Client: The target chain ends in a phenylalanine, right at the binding site. The target is N-(5'-phosphoribosyl)anthranilate isomerase from Flexistipes, or possibly one domain of it: MFVKICGMKTDEQIRYAASLNYSMIGVVLHNGSKRFVCIEKAKELAKCAKETGIKSAAVGLTYDEVQNVAEYFDYIQIYEPVKTKFPTIFATSEEPADNIKYEYLLYDMSRGSGAFENFKSWIEKYRETIILAGGLNANNVARIIRRYRPFGVDVSSGVEDKTGEKNFDKMRKFILQTMF

The starting design is a 63-residue minibinder: DFVEKLILLIRLIKKSKNISDDTKELYVEKIQKIYKRYEDGEYGNEDDEKEVEEFLKFFKKLN

Predicted structure:
Amino acid sequence: MFVKICGMKTDEQIRYAASLNYSMIGVVLHNGSKRFVCIEKAKELAKCAKETGIKSAAVGLTYDEVQNVAEYFDYIQIYEPVKTKFPTIFATSEEPADNIKYEYLLYDMSRGSGAFENFKSWIEKYRETIILAGGLNANNVARIIRRYRPFGVDVSSGVEDKTGEKNFDKMRKFILQTMF
Amino acid sequence: DFVEKLILLIRLIKKSKNISDDTKELYVEKIQKIYKRYEDGEYGNEDDEKEVEEFLKFFKKLN
Repeated sequence: MFVKICGMKTDEQIRYAASLNYSMIGVVLHNGSKRFVCIEKAKELAKCAKETGIKSAAVGLTYDEVQNVAEYFDYIQIYEPVKTKFPTIFATSEEPADNIKYEYLLYDMSRGSGAFENFKSWIEKYRETIILAGGLNANNVARIIRRYRPFGVDVSSGVEDKTGEKNFDKMRKFILQTMF
Repeated sequence: DFVEKLILLIRLIKKSKNISDDTKELYVEKIQKIYKRYEDGEYGNEDDEKEVEEFLKFFKKLN
């Protein structure tokens, strides 16, 4: 199971995710996010990911938000349906148009509500590349994997404490649930 | 940490080349039951902890 953890802010978080065998970390460049980091910090975090061998993604809404750091990451992750020279995770809340090029499709199942049981039948045609996201945590991810058998899963707030900091105990429990 | 041991153990099981996929699934189901008891219990189960250590030793040698 491919397991992505998003919203990394520190080298320690990245090193621990790598030690637990998470597949990819995400770093958020969208200024409106609670998980935003500036360009200089994003470059530092990308370097840390490379040193551990964990894959990395520069995450934003648009290409403009990530283009200045994209060369330091393995992937960009954007909602904007544009062609770029970088390996792309295309984020969406609906079925993608056929002409969009991407390496992975990230589908936000909850649309921010935490109600992830509302899947569309169209996701079955994308199983080889689809990453299911939105409201995932250690209590629901195993059921979601078993039911939908995606290529991967993504977690952010589901492994954070109430202060918004990554919680290492939750990170352990989340990835363990993806392995059953 | 006990949960870290379970993570490592499942990785070792899945990497094994000398065990069928059906047998790997049975071991993973056993580990899932061990985790369920750990999660439901307020203390570690001594028999489960011993079994996890024995499995770690076995699968480390196998790999």

Consultant: That phenylalanine is F180. The binder's first helix lies across target R172, I175, L176 and M179, while its second meets L176 and F180. Every structure and effect here is predicted by a model, with no binding measured.

Client: Is predicted binding preserved, improved or reduced by I7->A + I31->V + Q32->F + Y35->F?

Consultant: Greatly reduced, with no reliable pose. Binder I7 normally touches all four of those helical target residues, so alanine plausibly leaves a cavity. But the other three edits border target F180 and could share the blame.

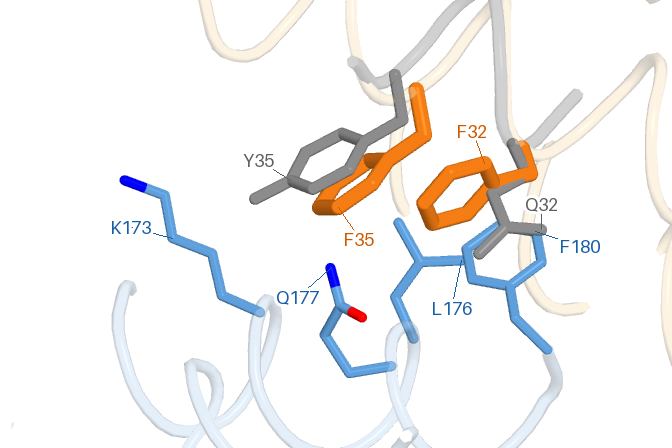
Y35->F and Q32->F near target L176 and F180, with old side chains gray, new ones orange and target residues blue. The close-ups each come from a single predicted structure, whose polar contacts are dashed; only those that persist from model to model count as bonds in the text.

Client: What's I10->K + R11->L + I31->M + Y35->K likely to do to binding?

Consultant: Likely diminish it severely; the model cannot place the binder confidently. Binder I10 and Y35 cover target L176, M179 and F180 between them, and charged lysines probably suit that greasy surface poorly.

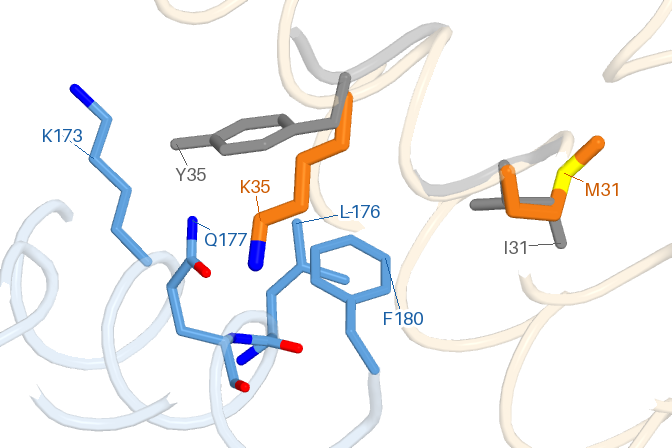
Y35->K and I31->M, overlaid on the earlier pose, near target L176 and F180.

Client: Categorise R11->V: predicted to be affinity-enhancing, affinity-reducing or affinity-neutral?

Consultant: Affinity-enhancing, in the model. The arginine rests on target N21 and M179. Valine keeps only N21, but binder I7 now reaches target L20, perhaps because a compact neighbour lets the helix settle. This becomes the running best.

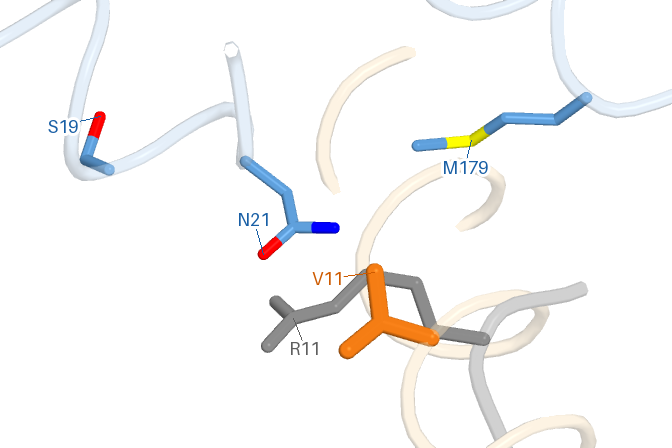
R11->V beside target S19, N21 and M179.

Client: Does D1->Y favour modelled binding or disfavour it?

Consultant: Disfavours it. Tyrosine still leans on target R172 but gives up the aspartate's salt bridge to it. Whether that loss or the ring's bulk is responsible, this design cannot say.

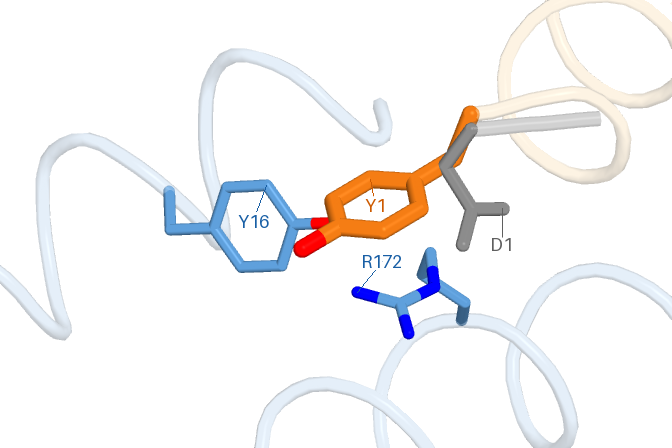
D1->Y with target Y16 and R172.

Client: Rate I31->L for predicted binding: helps, hurts or neutral?

Consultant: Neutral. Both side chains only graze target F180, so the running best stands.

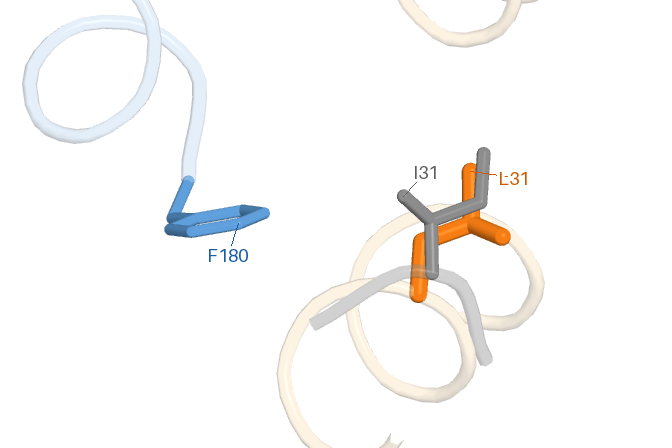
I31->L near target F180.

Client: Is binding expected to be preserved, improved or reduced with V3->A + E4->R + K14->L + I31->M?

Consultant: Sharply reduced, and no dependable pose emerges. Binder E4 normally hydrogen-bonds to target Y16, and K14 to the backbone of target M179. Leucine's side chain cannot make such a bond, and the new arginine may repel target R172, though no edit is isolated.

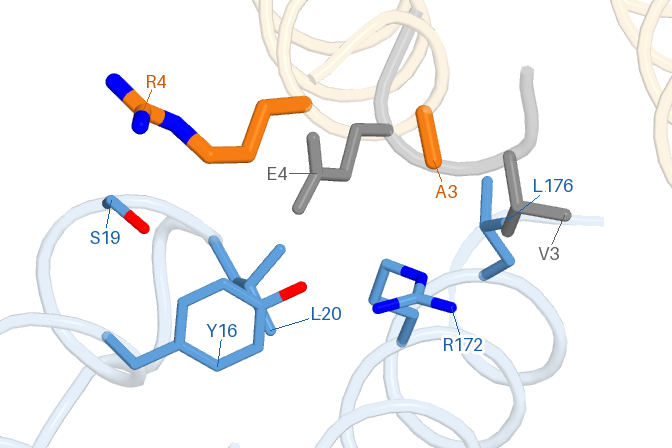
E4->R and V3->A around target Y16, L20 and R172.

Client: What's E4->D likely to do?

Consultant: Likely weaken binding a great deal. Aspartate keeps the hydrogen bond to target Y16 and even gains a salt bridge with R172, but loses glutamate's packing against both. Binder L6 also leaves target L176. I infer that glutamate's extra carbon matters, and that charge cannot replace reach.

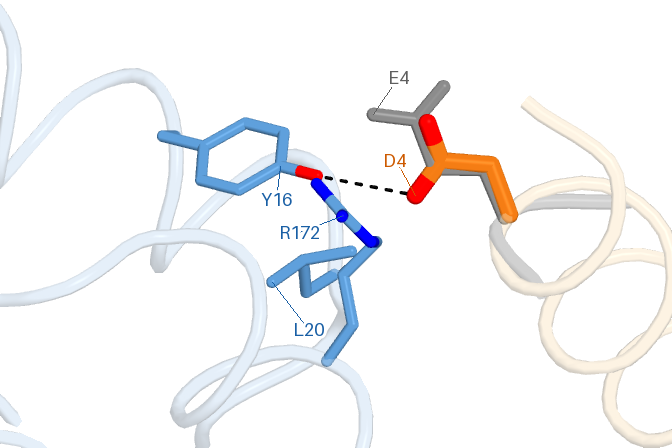
E4->D with target Y16, L20 and R172.

Client: How would you categorise D1->N?

Consultant: As affinity-enhancing in the prediction, making it the running best. Asparagine stays against target R172 without the salt bridge, so that bridge looks dispensable. Since tyrosine fares worse, a small neutral residue may suit this spot, though the contacts don't explain the gain.

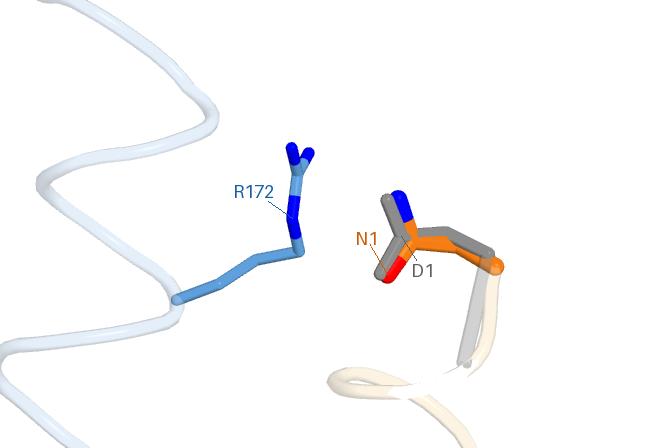
D1->N beside target R172.

Client: Does the model favour or disfavour E4->K + K14->R + I31->L + Q32->A?

Consultant: Strongly disfavours it. Lysine at binder position 4 abandons target Y16 and R172 for L20, losing the hydrogen bond. The other three positions keep their contacts, which makes E4->K the leading suspect.

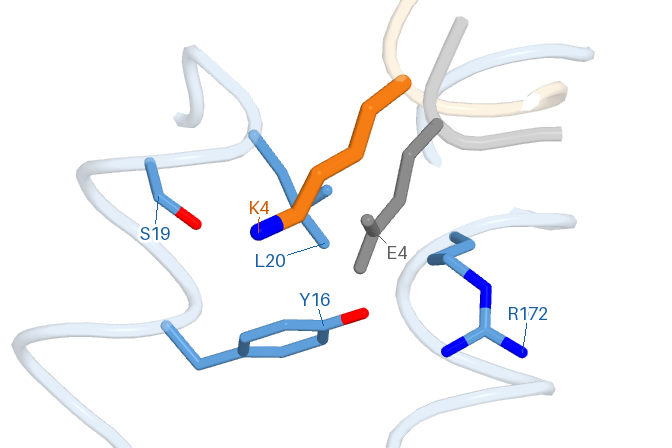
E4->K among target Y16, L20 and R172.

Client: Rate V3->Y + K14->Y + I31->G + Y35->D: helps, hurts or neutral?

Consultant: Predicted to hurt badly, leaving no trustworthy pose. Aspartate puts a charge where a ring covers target L176 and F180, and glycine may loosen the binder's second helix. The new tyrosines could also disturb contacts with target R172 and M179.

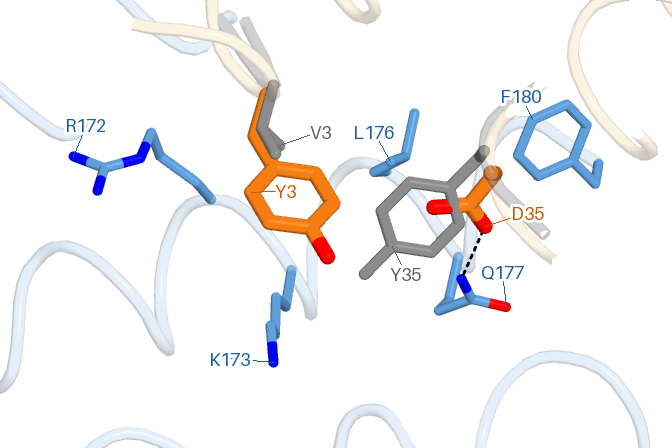
Y35->D and V3->Y near target R172, L176 and F180.

Client: Is modelled binding preserved, improved or reduced after V3->I + E4->Q + L6->A + I7->M?

Consultant: Much reduced, and the binder's placement is uncertain. These residues together span target Y16, L20, R172, I175, L176 and M179. Even fairly mild substitutions may add up to a poor fit along one helix face.

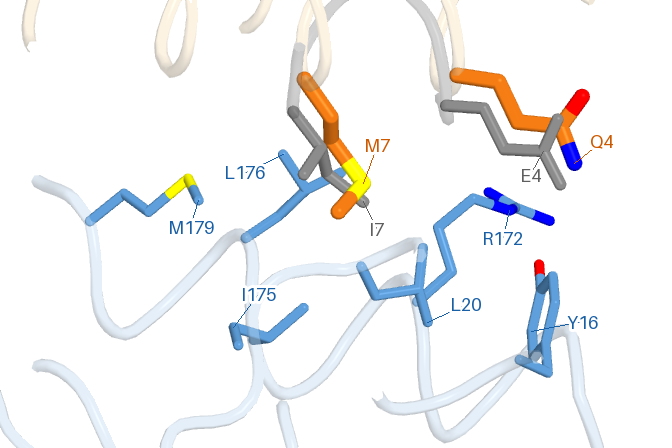
I7->M and E4->Q facing target Y16, R172, I175 and L176.

Client: What's Q32->K likely to do to binding?

Consultant: Likely nothing much. Lysine lies against target F180 as glutamine does, but brings a positive charge near target R146, apparently at little cost. The running best is unchanged.

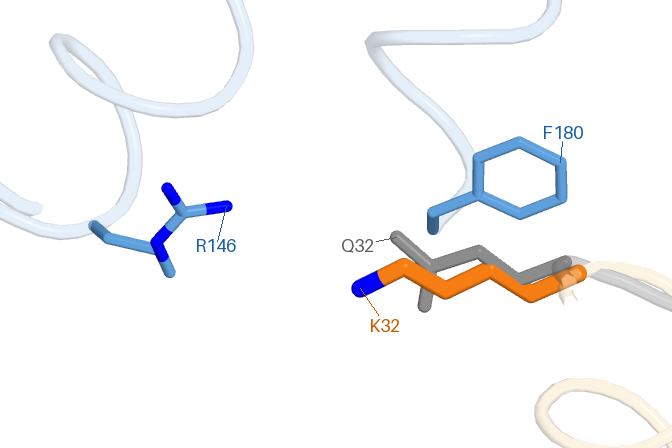
Q32->K with target R146 and F180.

Client: Categorise V3->L + E25->Q + Q32->K + K60->R.

Consultant: Predicted to be affinity-enhancing, so all four carry forward. Valine touches only target R172, whereas leucine adds K173 and L176, although binder L6 loses its L176 contact. Binder Q25 now brushes target F180, K32 stays on it, and R60 has no lasting contact. Leucine's reach is a plausible cause, but is not isolated.

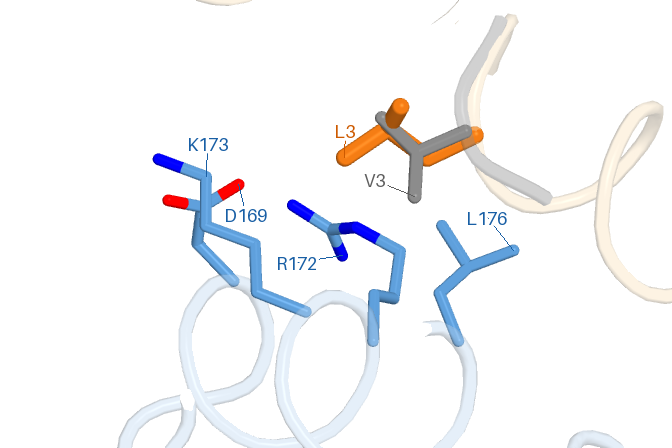
V3->L beside target R172, K173 and L176.

Client: Does I31->M favour predicted binding or disfavour it?

Consultant: Neither, it seems. Methionine skims target F180 just as isoleucine does. Binder L6 regains target L176 without clear benefit, so I31 stays.

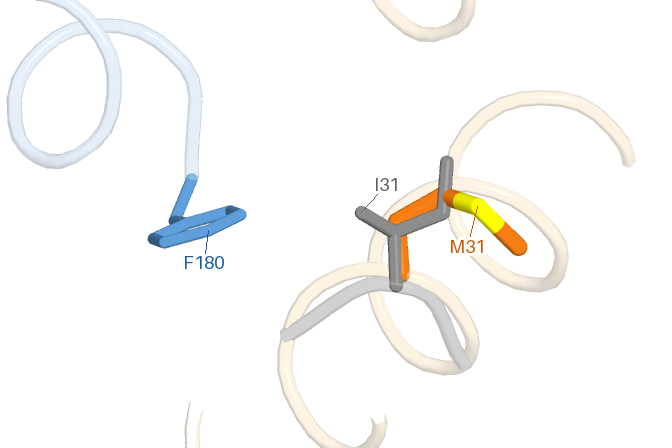
I31->M near target F180.

Client: How do you rate L3->E + E4->S + K32->R + Y35->L?

Consultant: It hurts predicted binding greatly. Binder E3 gains salt bridges to target R172 and K173, and R32, L35 and I31 all rest on target F180. But serine loses the hydrogen bond to target Y16 and hardly reaches it. That loss may contribute; whatever the cause, the new bridges don't compensate.

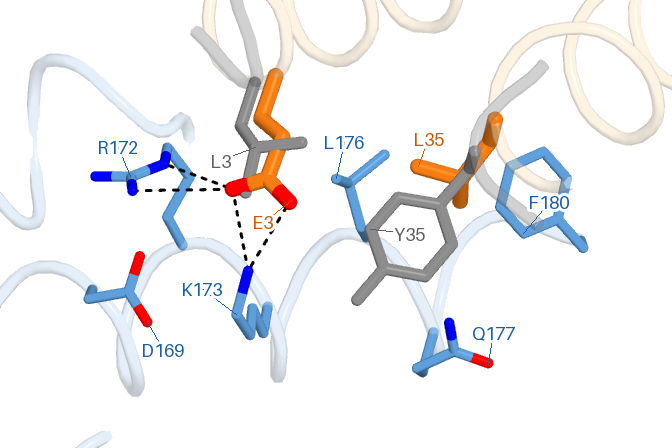
L3->E and Y35->L near target R172, K173, L176 and F180.

Client: Is predicted binding preserved, improved or reduced by E4->Y + L6->N + K32->G + E39->T?

Consultant: Heavily reduced, without a convincing pose. The edits remove the glutamate bonded to target Y16, the side chain lying on F180 at binder position 32, and binder E39's salt bridge to target K173. Their separate costs are unknown.

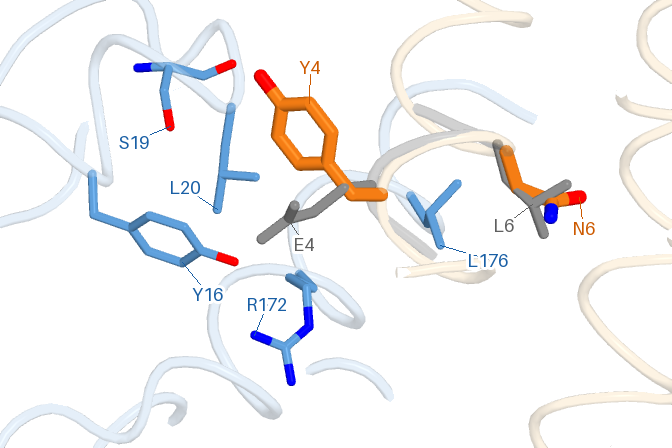
E4->Y and L6->N, overlaid on the earlier pose, near target Y16, R172 and L176.

Client: What's Y43->L likely to do?

Consultant: Likely nothing. Neither residue keeps a contact with the target from this binder loop, so the edit is not kept.

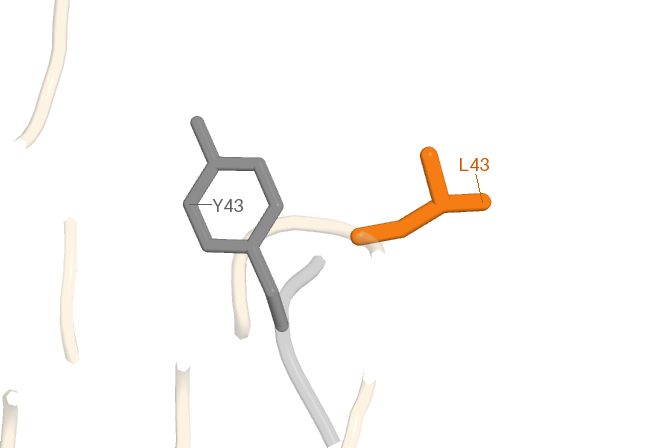
Y43->L, with the old binder overlaid on the new pose and no target residue near enough to draw.

Client: Which design is best overall?

Consultant: The one carrying D1->N + V3->L + R11->V + E25->Q + Q32->K + K60->R. It is predicted to bind far better than the start, with a confidently modelled interface: NFLEKLILLIVLIKKSKNISDDTKQLYVEKIKKIYKRYEDGEYGNEDDEKEVEEFLKFFRKLN

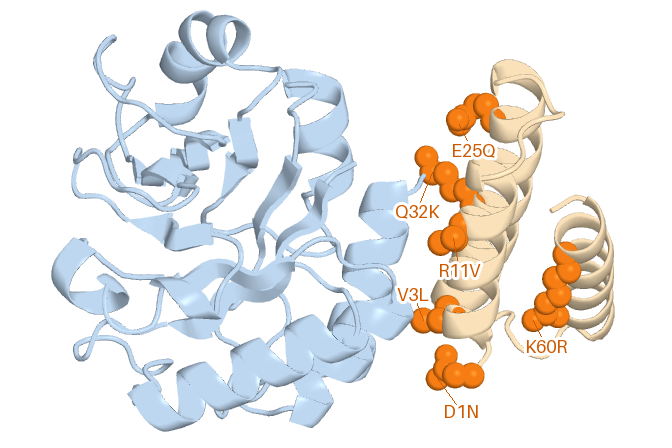
The final complex, with the target pale blue, the binder pale orange and side chains that differ from the start as orange spheres.

Client: So what does this target want from a binder?

Consultant: The predictions favour a hydrophobic centre with polar anchors around it. Binder I7 sits against target L20, R172, I175, L176 and M179, with L3 alongside, while I10, V28 and Y35 gather around target F180. Support for most of these comes from contacts and combined edits, so their individual importance is inferred.

At the rim, the model favours glutamate at binder position 4, long enough to both bond to and lie against target Y16. The best design also retains K14's bond to the target M179 backbone and E39's bridge to target K173. Small, neutral asparagine suits binder position 1, and compact valine suits 11. Position 31 tolerates leucine or methionine, and 32 glutamine or lysine.

Avoid shortening E4, putting tyrosine at position 1, and probably shrinking I7 or placing charges at 10 and 35. Be wary of trading packing for salt bridges to target R172: both designs that gain one are predicted to bind much worse.